# Substitutions in a minibinder against Legionella UPF0178 protein NCTC12388_02239

The target was the UPF0178 protein NCTC12388_02239 from Legionella.

Target sequence: MKIWIDGDACPKVIKQILFRAAMKRHILVIIVANHLATIPPSPFIKRVKVESGFDGADKYILAQVQSQDLVITADIILADQIITKQAFALNPRGIFYSANNMKQILSMRHLNESLRESGLIRGGLDTLSSKEIQSFSNHLDRIITQLHP

Starting binder sequence: SLVEAIAARVEDVFRRVRDLIAYFLGSKDEVKRRKAEDLAKKLKQFEDAFDEEMRKYYNGDVSDKDAEAMLEKIEKYVKLILNFLENMYRNQ

All structures and binding effects described here were predicted by computation, and none was measured.

## The binder's second and third helices

The first design combined L39F and I74M. Binder L39, on the second helix, had rested against target M108 and L111, while I74, on the third, had only grazed target L120. The predicted effect was negative. The variant could not be placed reliably on the target, so no contacts explained the loss, and neither substitution could be blamed alone.

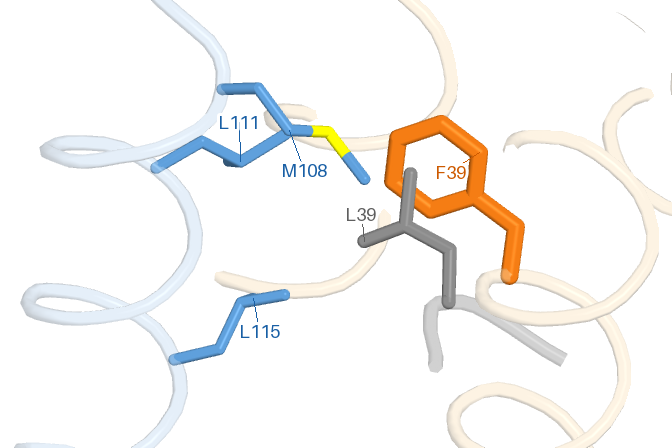
Binder L39F near target M108, L111 and L115, with the old side chain in gray, the new one in orange and target residues in blue. Each close-up shows one of several predicted models, with close polar atoms joined by dashes; the text follows the consensus of the predictions, so the two can differ.

D38N and L80F were next made in the starting binder, where D38 had lain against target M108 and hydrogen-bonded to target N112, and L80 had contacted target I77. This pair also had a negative predicted effect. Again no dependable binding arrangement emerged, leaving open whether the lost charge, the added ring or both were responsible.

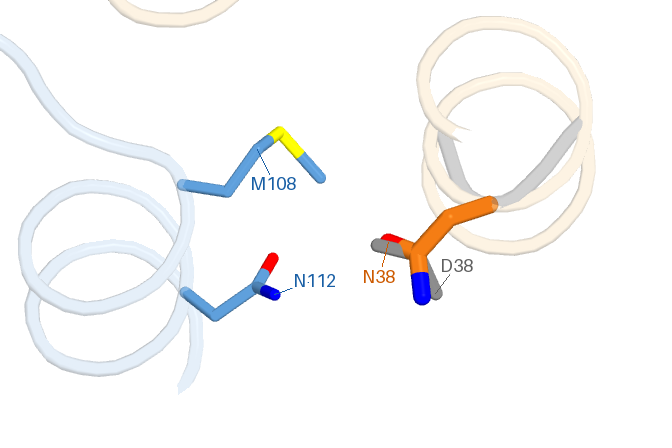
Binder D38N beside target M108 and N112.

Another design paired R55K with L80Q, replacing an arginine that had no consistent target contact and the leucine that met target I77. The predicted effect was neutral, and the starting binder was retained. Q80 formed a hydrogen bond to target S114, and binder R34 gained one to target S135. Position 80 apparently could exchange a hydrophobic contact for a polar one at little cost.

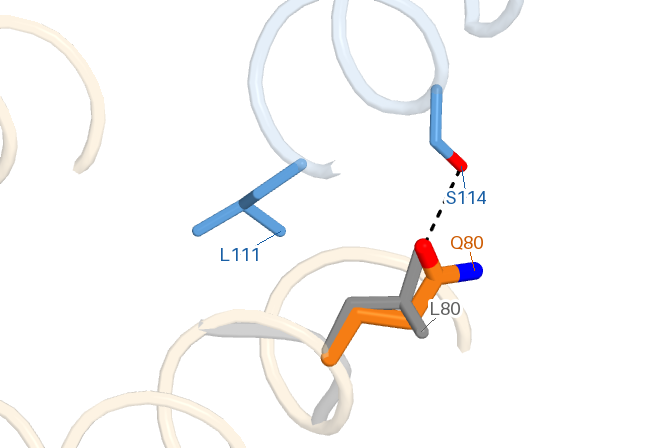
Binder L80Q with target L111 and S114.

## The near end of the second helix

K32S and R34M replaced two basic residues toward the N-terminal end of the binder's second helix, neither in stable contact with the target. The predicted effect was positive, and this became the best design so far. M34 settled against target I95, S32 made no lasting contact, and binder K35 gained a hydrogen bond to target Q104. Methionine's flexible, nonpolar chain plausibly suited the isoleucine on this target strand, although the two substitutions were not tested apart.

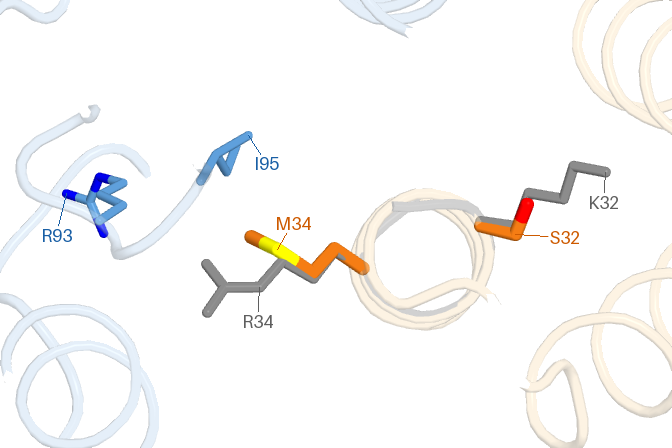
Binder R34M and K32S, shown with target R93 and I95.

## Along the target helix from Q104 to S118

With S32 and M34 carried forward, the next design introduced K42A and K73N. K42 had leaned on target L115 and I121, while K73 had contacted target S118 and hydrogen-bonded to its backbone. Predicted binding was essentially unchanged, and neither substitution was kept. A42 only brushed target L115, I121 and L125, whereas N73 preserved the backbone bond. Binder D38 traded its hydrogen bond to target N112 for a salt bridge with R93, while approaching the like-charged target E132, and binder Q45 gained a bond to the backbone of target G123. These gains and losses may have cancelled.

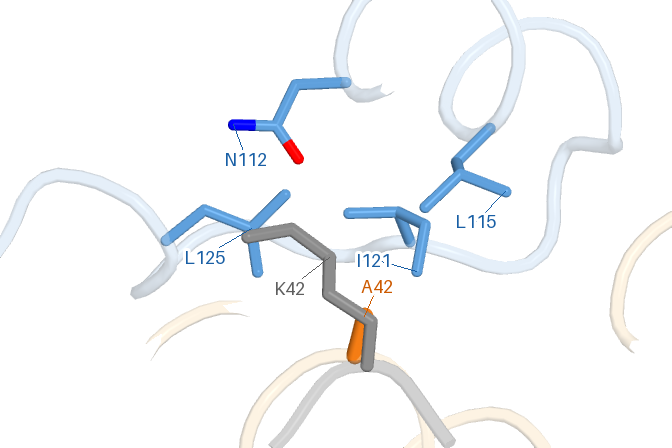
Binder K42A among target N112, L115, I121 and L125.

E37Q and L39A altered a glutamate that had formed a salt bridge with target K131 and a leucine that had sat against target M108 and L111. Together they had a negative predicted effect. Q37 scarcely reached K131, and A39 had no steady partner. Binder K35 also lost its bond to target Q104, and D38 its contact with target M108, although binder Y77 picked up target E117. Loss of the charge pair, the hydrophobic packing or both probably accounted for the result.

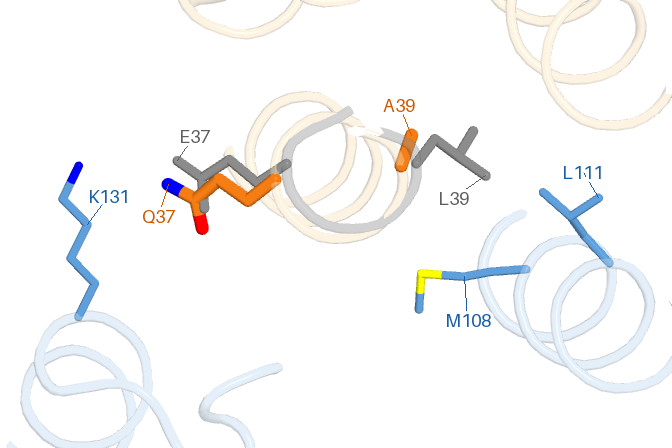
Binder L39A and E37Q with target M108, L111 and K131.

L80Y was tested alone, at a leucine that in the best design so far only skimmed target L111 and S114. Its predicted effect was negative. The tyrosine made similarly marginal contact with target L111 and L115, so the contacts offered little explanation. Since glutamine had been tolerated and the design containing phenylalanine had fared worse, a bulky aromatic ring may fit this position poorly.

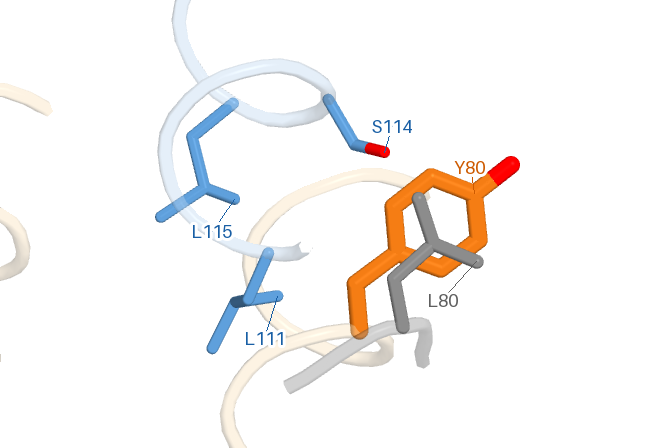
Binder L80Y near target L111, S114 and L115.

The following design carried K35Q and M70E. K35 had hydrogen-bonded to target Q104 and lain along Q104 and M108, while M70 had rested on target L120. Here the predicted effect was positive, and both substitutions passed into the best design so far. Q35 retained the lysine's contacts and added a hydrogen bond to the Q104 backbone, whereas E70 hardly touched L120. Binder S32 now also bonded to target Q104, binder M88 packed against it, and binder K73 reached L120. The bond from binder D38 to target N112 was lost, as was the contact of binder K42 with target L115. An amide can both donate and accept hydrogen bonds, so the richer network around Q104 was a plausible cause, though a contribution from M70E could not be excluded.

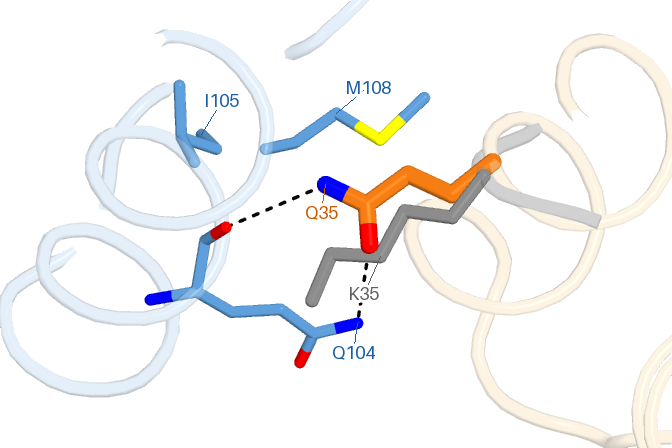
Binder K35Q with target Q104, I105 and M108.

## The flanking loops, strand and H139 helix

On this new background, Q45W was combined with F84S. Q45 had contacted target I121 and hydrogen-bonded to the backbone of R122, and F84 had covered target S107, M108 and L111. The pair was neutral in its predicted effect and was not adopted. W45 lay against I121 and R122 without the hydrogen bond, while S84 kept only faint contact with M108 and L111. Binder K42 gained packing on target N112, but binder D38 and M88 lost theirs on target M108 and Q104, respectively. The tryptophan's broad surface may have offset the missing phenylalanine.

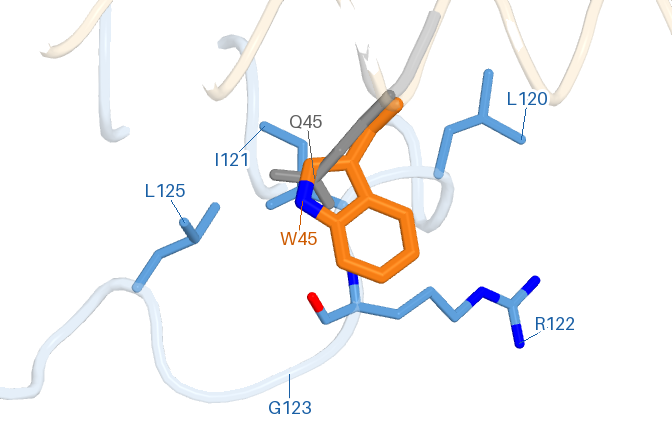
Binder Q45W beside target L120, I121, R122, G123 and L125.

D12E and M34Q changed a first-helix aspartate with no regular target contact and the methionine that met target I95. No appreciable effect was predicted, so the best design so far stood. E12 remained uninvolved, and Q34 still packed against I95. This suggested that a long, uncharged side chain was sufficient at position 34.

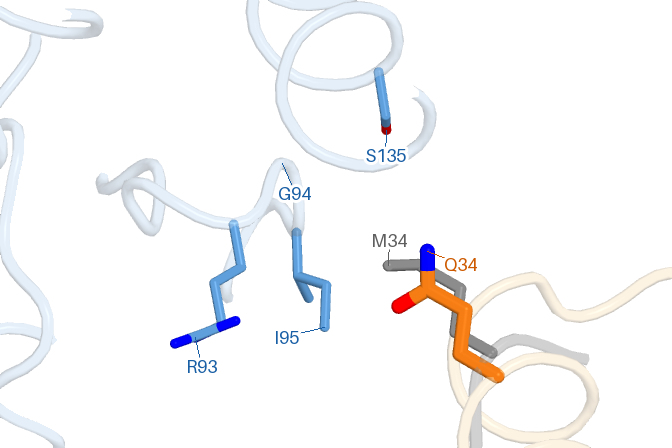
Binder M34Q with target R93, G94, I95 and S135.

E30D shortened a glutamate that had hydrogen-bonded to target S135 and H139 and rested against the histidine. The predicted effect was again neutral, and E30 stayed. D30 kept both interactions with H139 but not the bond to S135, while binder V31 gained contact with target I105. The serine bond therefore seemed dispensable.

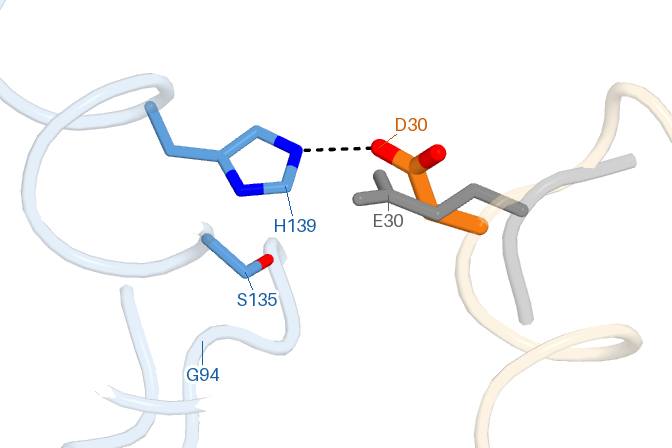
Binder E30D near target G94, S135 and H139.

E30G was then paired with F46P. E30 had engaged target S135 and H139, and F46 had nestled among target L115, S118, L120 and I121, where the helix gives way to a loop. The effect on predicted binding was negative. Neither new residue held a target contact. Binder A49 and K73 lost target L120, and K73 its backbone bond to target S118, although binder Y77 gained L120 and binder L80 gained target S114 and L115. Proline probably left a hydrophobic patch uncovered and may have distorted the helix, but its effect could not be separated from that of the glycine.

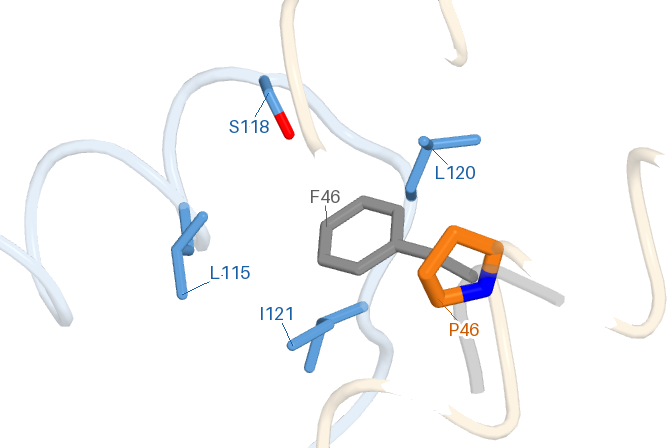
Binder F46P among target L115, S118, L120 and I121.

## Both ends of the central target helix

M88Q replaced a third-helix methionine that had lain against target Q104. The predicted effect proved neutral, and methionine was retained. Q88 made the same contact, and binder L39 gained packing on target L111. The similar reach of the two side chains likely mattered more than their polarity.

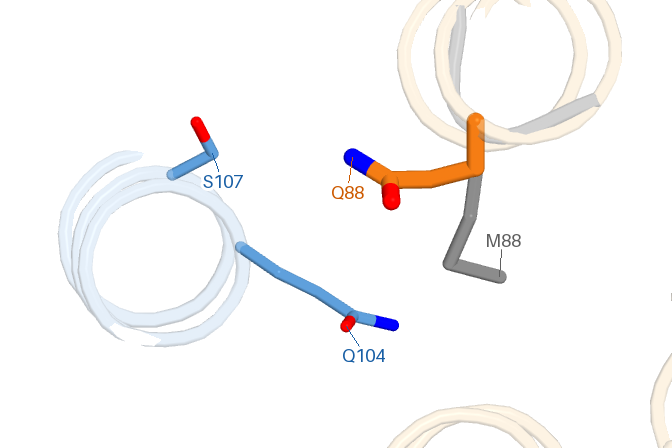
Binder M88Q with target Q104 and S107.

Q45L and I81S were introduced together. Q45 had touched target I121 and bonded to the R122 backbone, and I81 had pressed against target L115. Predicted binding stayed about level, and the pair was set aside. L45 kept the I121 contact without the hydrogen bond, while S81 only grazed target L111 and L115. Binder L39 gained target L111, and binder K73 lost target L120. Neither the backbone bond nor the bulk of I81 appeared essential in this combination.

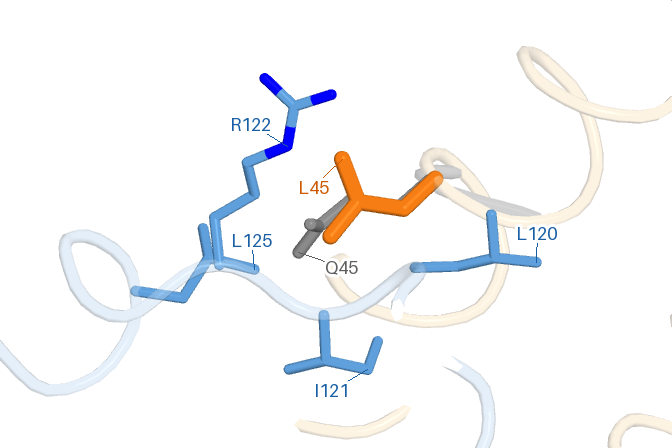
Binder Q45L beside target L120, I121, R122 and L125.

K42I was made alone, at a lysine that in the best design so far hydrogen-bonded to target N112 and contacted I121. The substitution had a positive predicted effect and was kept. I42 packed instead against target L115 and L125. Binder E30, V31 and M34 gained contacts with target I95, I105 and R93, respectively, while binder D38 lost target M108. A branched hydrocarbon probably matched the two leucines better than a charged lysine did, and filled space that the earlier alanine could barely reach.

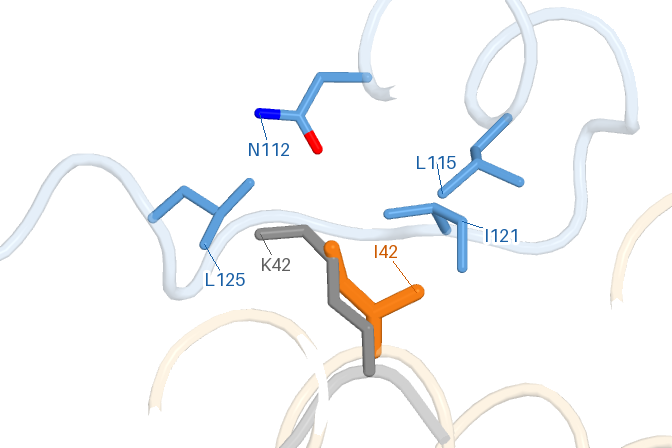
Binder K42I among target N112, L115, I121 and L125.

## The interface as a whole

The best design overall carried K32S, R34M, K35Q, K42I and M70E. Its predicted binding was far better than that of the starting binder, and its interface was modelled with confidence.

Final binder sequence: SLVEAIAARVEDVFRRVRDLIAYFLGSKDEVSRMQAEDLAKILKQFEDAFDEEMRKYYNGDVSDKDAEAELEKIEKYVKLILNFLENMYRNQ

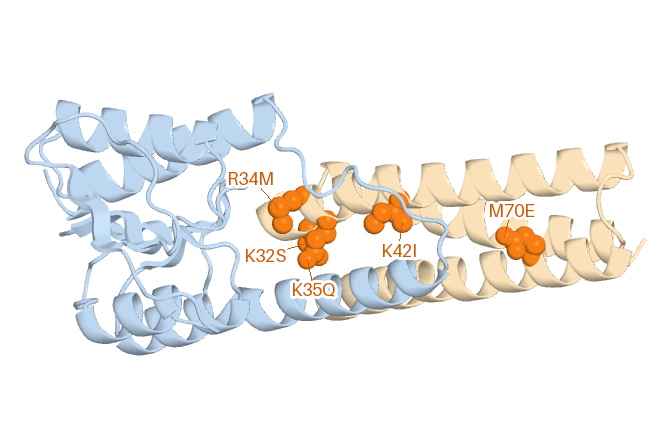
The whole final complex, with the target in pale blue, the binder in pale orange and side chains that differ from the start as orange spheres.

The predictions favored a binder that covered the target's hydrophobic helix and loop with nonpolar side chains. Binder I42, F46, A49 and Y77 together covered target L115, L120, I121 and L125, and binder L39 and F84 met target M108. The clearest evidence was for isoleucine at position 42. Around this core, the favored designs placed hydrogen-bonding side chains at binder positions 32 and 35 beside target Q104, and a long, uncharged one at 34 against target I95. Acidic residues at binder positions 30, 37 and 38 faced target H139, K131 and R93.

Binder positions 45, 73, 81, 84 and 88 tolerated change in the combinations tried. The predictions disfavored tyrosine, and perhaps any aromatic ring, at position 80. On the weaker evidence of paired substitutions, they also argued against shrinking or enlarging L39, neutralizing E37 or D38, and placing glycine at position 30 or proline at 46.